Side-chain changes in a minibinder against a bacterial OsmC/Ohr family protein

This site on a bacterial OsmC/Ohr family protein posed a problem of mixed chemistry: nonpolar side chains lay among charged and polar ones, and covering one kind could mean stripping water from the other. Every effect on binding below was computed rather than measured, as was every structure.

Target sequence: MVEAKLKWTGGIRFEGESLFGHKIVTDGALSAGGDESGYKPTELLMFALAGCTGVDVVTILNKMRQEVTGIEIEVKGQQPEQFPKPFNRIEIKYTFRGKKLDRDKIKQAVHLSEEKYCSVSQTLKGIANIISTVEIIEE

Starting binder, the initial working design: SRVMRFRNELLGALREAAKVVSPEVLKEELRKLASERAFDFIKENEKLGMTDDEDGEVFDMAFDLAKEAKAEAENQ

The two are predicted to dock like this:
């Protein structure tokens, strides 16, 4: 079971606490009547996708004996201009840094996350076309 | 042993996949199958106390079997 609880704190701002005791605040853009005092709700979905696949690829690459020294994951979601505005195209860019990295192994780690182990990716694929690219920087 | 059964079953599955996959995507499709089966095996045996070194050997073996199945298909 994965759960979330938020309490309204005025305006369009909400507060909650993670399972591990971390404070989370959501708010809206100024144009939406918010104060920008927390995460925009839609960006939390992009962060959730990046974090979920990030845990997978780190875990898998360690098992594949890849000495990764840096990982960056950028997620960009597109929405229609008119309501309803679900994310219908999501682009994920992975950047891996390290020495003697095997491109094929890195691509397979990303594949494993996207096709099976990333619950956020599997949930979003019902509506979104998810496209990933991989960049490797030898150090 | 569990690892030997996994090896034999994976090689068989790779050989069967190689019969139906086009030459242009053969390498990538066999590596996908190998990596998926290797990680499934690792996850299924996680509670038996497999070491990181043993996990790495399973992946290496799986990728070697994918190379073997690819080479066999290309020589047919």
């Amino acid at each position: 079971m994965v759960e979330a609880k938020l309490k309204w704190t005025g305006g369009i701002r909400f507060e909650g606490e993670s399972l591990f005791g971390h404070k989370i605040v959501t708010d809206g853009a100024l144009s939406a009547g918010g104060d920008e005092s927390g995460y925009k709700p839609t960006e939390l979905l992009m962060f959730a996708l990046a974090g979920c696949t990030g845990v997978d690829v780190v875990t898998i690459l360690n098992k594949m004996r890849q000495e990764v020294t840096g990982i960056e994951i950028e997620v960009k979601g597109q929405q229609p201009e008119q309501f309803p505005k679900p994310f219908n195209r999501i682009e994920i860019k992975y950047t891996f840094r390290g020495k003697k990295l095997d491109r094929d192994k890195i691509k397979q780690a990303v594949h494993l996350s996207e096709e099976k182990y990333c619950s956020v990716s599997q949930t979003l694929k019902g509506i979104a076309n998810i496209i990933s690219t991989v960049e490797i920087i030898e150090e | 042993s569990r690892v030997m059964r996994f090896r034999n079953e994976l090689l068989g599955a790779l050989r069967e996949a190689a019969k139906v996959v086009s030459p242009e995507v053969l390498k990538e499709e066999l590596r996908k199958l190998a990596s998926e089966r290797a990680f499934d095996f690792i996850k299924e045996n996680e509670k038996l106390g497999m070491t990181d070194d043993e996990d790495g050997e399973v992946f290496d073996m799986a990728f070697d079997l994918a190379k073997e199945a690819k080479a066999e298909a290309e020589n047919q």

The first mutant, F63R, replaced a helix 3 phenylalanine that rested against target Met64, Lys105 and Gln108. The complex was predicted to be less stable, and Phe63 stayed. The mutant could not be placed reliably, but a positive charge probably suited neither the methionine nor the lysine.

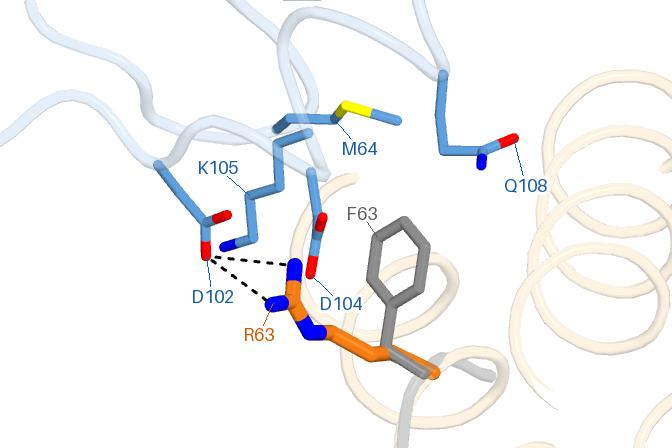
F63R near target Met64, Lys105 and Gln108, with the old side chain gray, the new one orange and target residues blue. Throughout, dashed lines are the polar contacts of just the one model drawn; the text follows the consensus of the predictions, so the two can differ.

F39Y altered a helix 2 ring lying against target Ile60, Lys63, Leu112 and Tyr117. Predicted binding was up, and the change was kept. Tyrosine held the same neighbours, while binder Asp52 gained a salt bridge to target Lys63. The hydroxyl may have suited the polar rim of this patch.

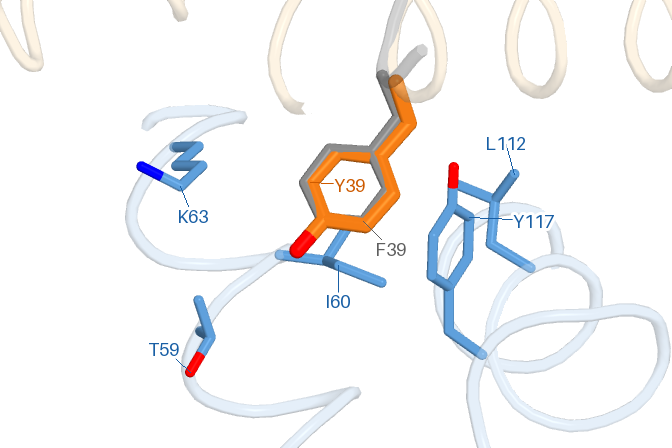
F39Y among target Ile60, Lys63, Leu112 and Tyr117.

R31L, in helix 2, removed an arginine that leaned on target Asp104 and paired with its charge. Modelled engagement intensified greatly, and Leu31 joined the working design. It packed against target Asp104 and Gln108, suggesting that a compact nonpolar fit was worth more than a flexible ion pair. Elsewhere, the backbone of binder Gly56 gained hydrogen bonds to target Lys63 and Arg65, while binder Asp52 lost its bridge and Asp53 its backbone bond to Arg65.

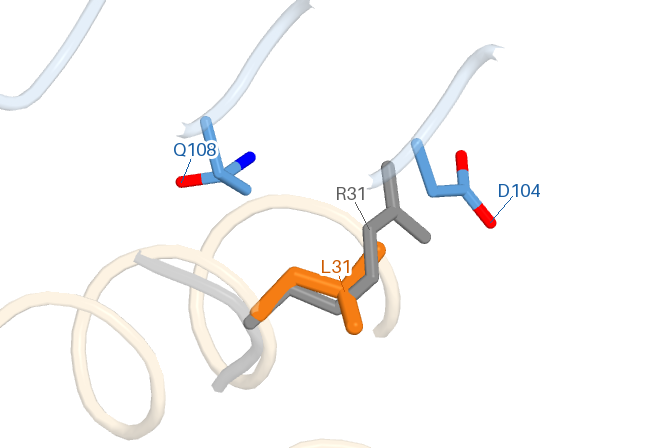
R31L beside target Asp104 and Gln108.

D40P replaced a helix 2 aspartate that formed a salt bridge with target Lys116 and a hydrogen bond with Tyr117. Recognition was expected to improve, so the proline was carried forward. It only grazed Tyr117, but binder Ser35 now reached target Leu112 and binder Glu46 paired with target Lys63, while binder Glu36, Ile42 and Asp55 lost some packing. Proline can bend a helix, so a shift in seating may have explained the gain.

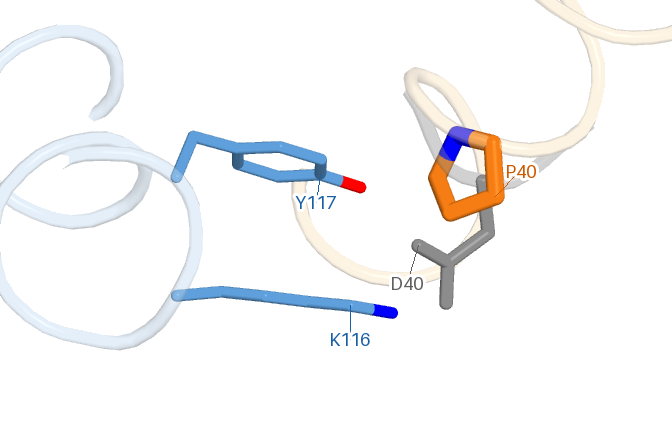
D40P beside target Lys116 and Tyr117.

S35A took the hydroxyl from a helix 2 serine that hydrogen-bonded to target Gln108 and touched both it and Leu112. The computed complex was about equally stable, and serine stayed. Alanine preserved the packing, so the hydrogen bond apparently added little.

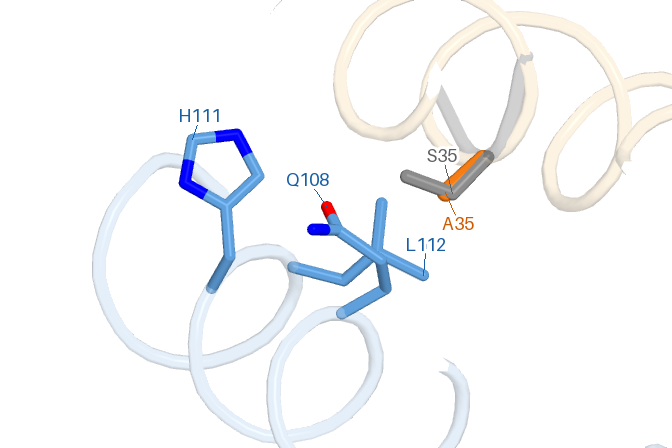
S35A near target Gln108, His111 and Leu112.

K27H/D55E changed two salt-bridging residues: Lys27 in helix 2, paired with target Asp104, and Asp55 in helix 3, paired with target Lys63. Predicted binding was essentially flat, and neither was kept. His27 hydrogen-bonded to Asp104 and Glu55 still bridged to Lys63, so both may have been adequate substitutes, though their effects were not separated.

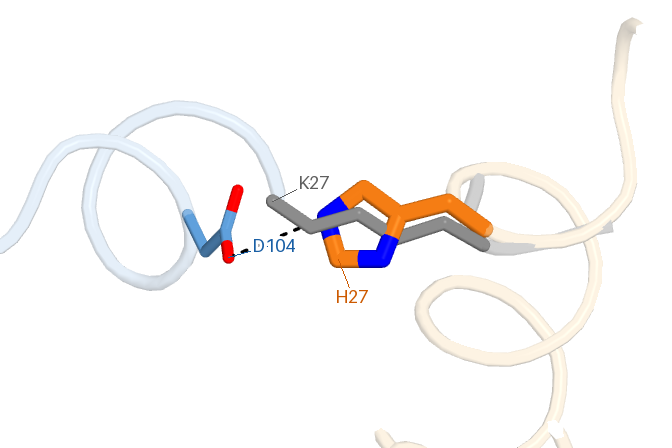
K27H beside target Asp104.

K43L/E57D changed a helix 2 lysine that just brushed target Tyr117 and a helix 3 glutamate that hardly reached target Arg65. Engagement intensified in the model, and both entered the working design. Leu43 settled against Tyr117, Asp57 formed a salt bridge with Arg65, and binder Asp53 regained its backbone bond there. Either change, or both, could have been responsible.

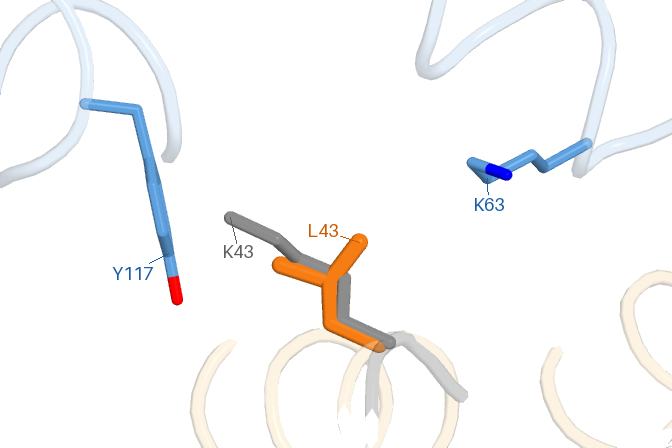
K43L near target Lys63 and Tyr117.

A69V enlarged a helix 3 alanine with no lasting target contact. Recognition was expected to continue about unaltered, and alanine stayed. Valine made no steady contact either, presumably lying too far from the interface.

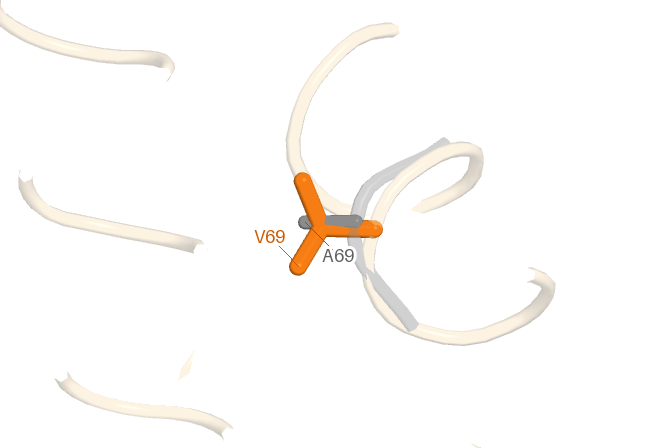
A69V, with no target residue close enough to draw.

Y39V removed the helix 2 ring spanning target Ile60, Lys63, Leu112 and Tyr117. The modelled complex was far less stable, so Tyr39 remained. Valine reached only Leu112 and Tyr117, and a new contact between binder Phe63 and target Asp104 did not compensate. Covering this patch seemed to take the reach of an aromatic ring.

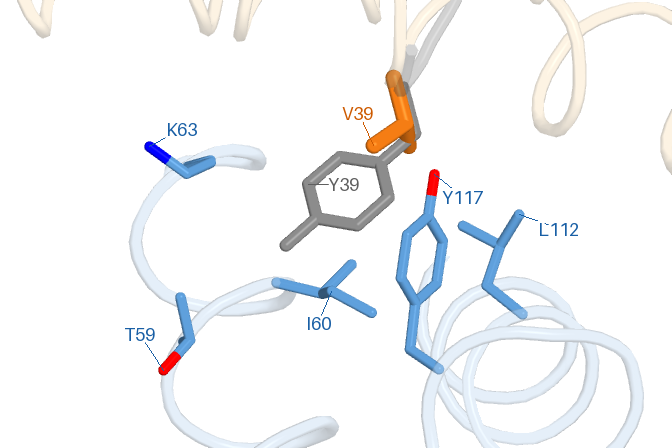
Y39V among target Ile60, Lys63, Leu112 and Tyr117.

V25N changed a binder loop valine that had no regular partner on the target. The computed call was roughly flat binding, and valine was retained. Asparagine found no partner either, which probably explained the indifference.

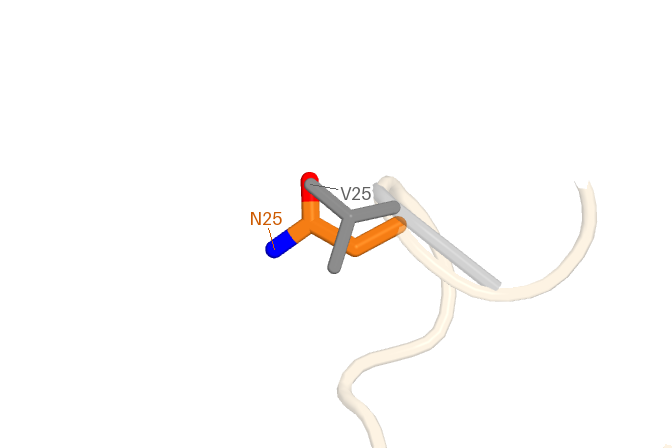
V25N, with no target residue near enough to show.

D60F replaced a helix 3 aspartate bridging target Arg65 and Lys105. Predicted engagement waned, and Asp60 stayed. The ring found no steady contact, and binder Gly56 lost its backbone bonds to target Lys63 and Arg65. The carboxylate probably both matched the positive charges and held the nearby backbone in place.

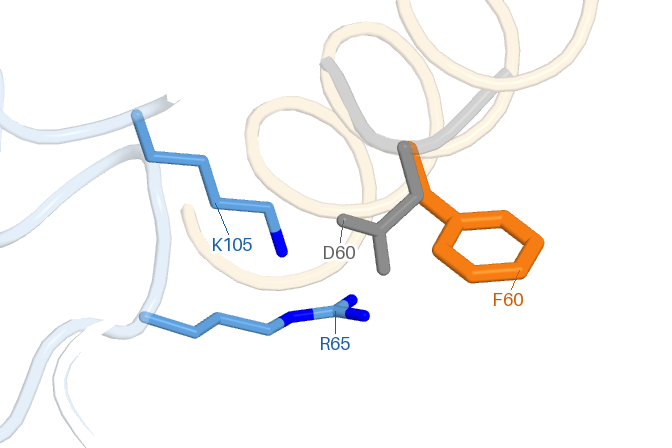
D60F near target Arg65 and Lys105.

F59Q swapped out a helix 3 ring nestled against target Lys63 and Met64. Recognition was expected to deteriorate sharply, and the change was dropped. No dependable bound arrangement emerged, though a polar amide was plausibly a poor substitute for a broad nonpolar face.

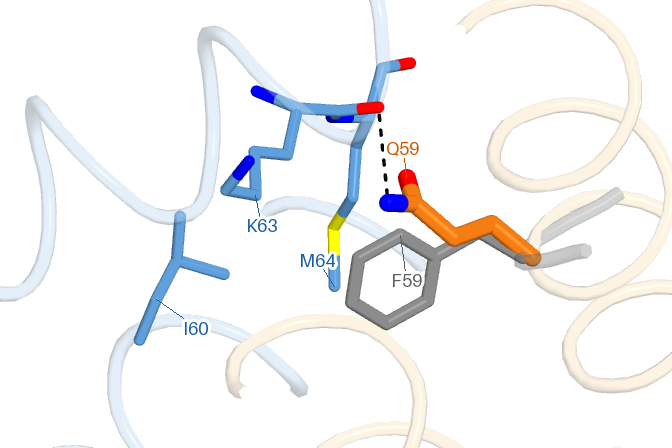
F59Q near target Ile60, Lys63 and Met64.

L43E put a charge where the helix 2 leucine lay against target Tyr117. The complex was computed to be less stable, and leucine remained. Glutamate hydrogen-bonded to Tyr117 instead, which apparently did not repay the lost packing and the cost of partly dehydrating a charge.

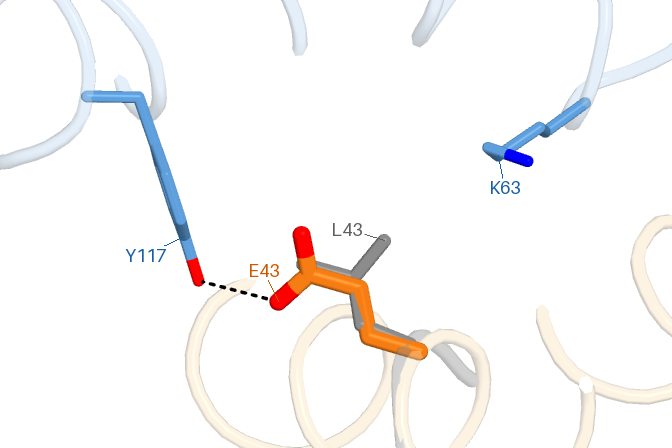
L43E near target Lys63 and Tyr117.

S35M lengthened the helix 2 serine that touched target Leu112 and hydrogen-bonded to Gln108. Predicted binding was about level, so the working design kept serine. Methionine contacted both without the hydrogen bond, and binder Phe63 picked up target Asp104. Taken with alanine, this suggested a position tolerant of different sizes.

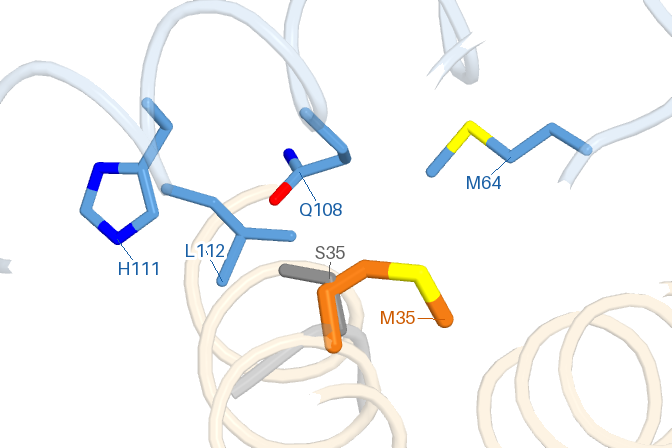
S35M among target Met64, Gln108, His111 and Leu112.

F59A cut the helix 3 side chain covering target Lys63 and Met64 down to a methyl group. Modelled engagement waned severely, and Phe59 stayed. Alanine touched only Met64, and binder Asp53 lost a salt bridge to target Arg65, although binder Phe63 gained contact with target Asp104. Together with the glutamine result, this pointed to a need for nonpolar bulk.

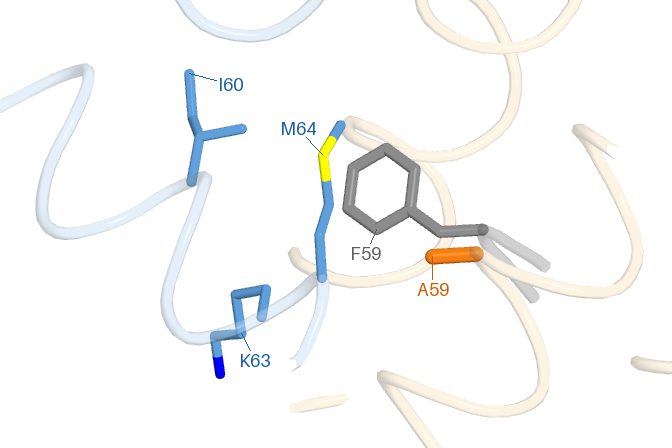
F59A near target Ile60, Lys63 and Met64.

E46F replaced the helix 2 glutamate paired with target Lys63. Recognition was predicted to deteriorate greatly, and glutamate was retained. The mutant had no trustworthy placement, so the loss of the ion pair was only a likely cause.

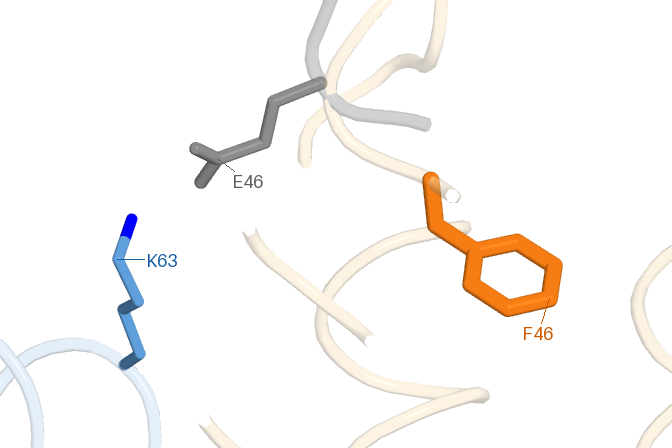
E46F beside target Lys63, with the mutant laid onto the working design's pose.

E46W put tryptophan in place of the same partner of target Lys63. The predicted complex was less stable, and Glu46 stayed. Tryptophan made no lasting contact, while binder Asp55 gained packing against Lys63. Both aromatic mutants suggested that the negative charge mattered, but the contacts did not explain why tryptophan cost less.

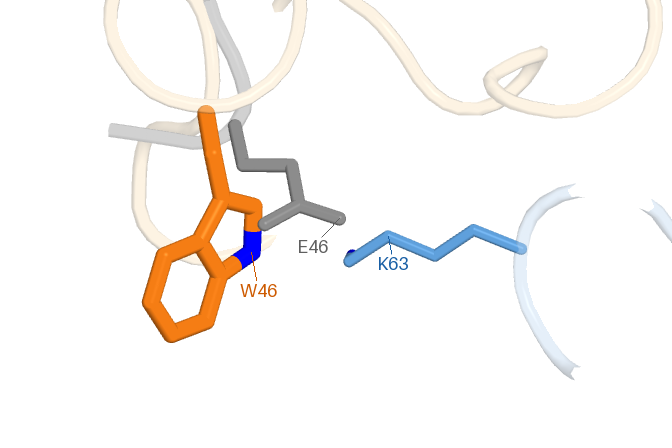
E46W beside target Lys63.

The best design overall carried R31L/F39Y/D40P/K43L/E57D. It had a confidently modelled interface and was predicted to bind far better than the start.

Final sequence: SRVMRFRNELLGALREAAKVVSPEVLKEELLKLASERAYPFILENEKLGMTDDEDGDVFDMAFDLAKEAKAEAENQ

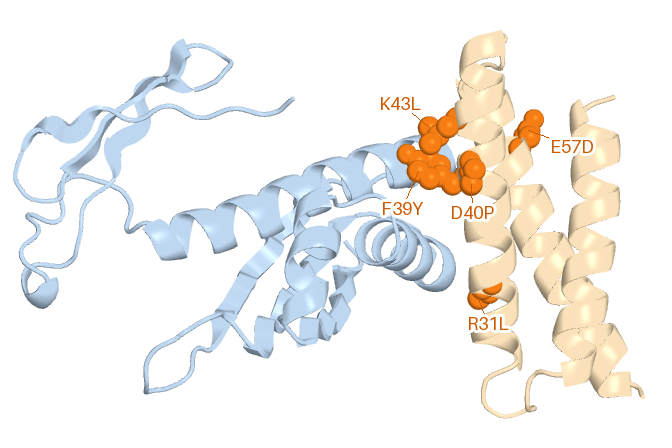
The whole final complex, with the target pale blue, the binder pale orange and side chains that differ from the start as orange spheres.

For this target, the predictions favored an aromatic core: binder Tyr39 across target Ile60, Lys63, Leu112 and Tyr117, with binder Phe59 and Phe63 around target Met64. Leucine suited the flanks, at binder position 31 against target Asp104 and Gln108 and at 43 against target Tyr117. Proline was preferred to aspartate at 40, perhaps indirectly.

They also favored acidic side chains facing the target's positive charges: binder Glu46 toward Lys63, Asp60 toward Arg65 and Lys105, and possibly Asp57 toward Arg65. Binder positions 25, 35 and 69 tolerated what was tried, as did 27 and 55 together. The changes to avoid were replacing the core rings with small or nonaromatic polar side chains, putting an acid at 43, and trading the acids at 46 or 60 for aromatic bulk.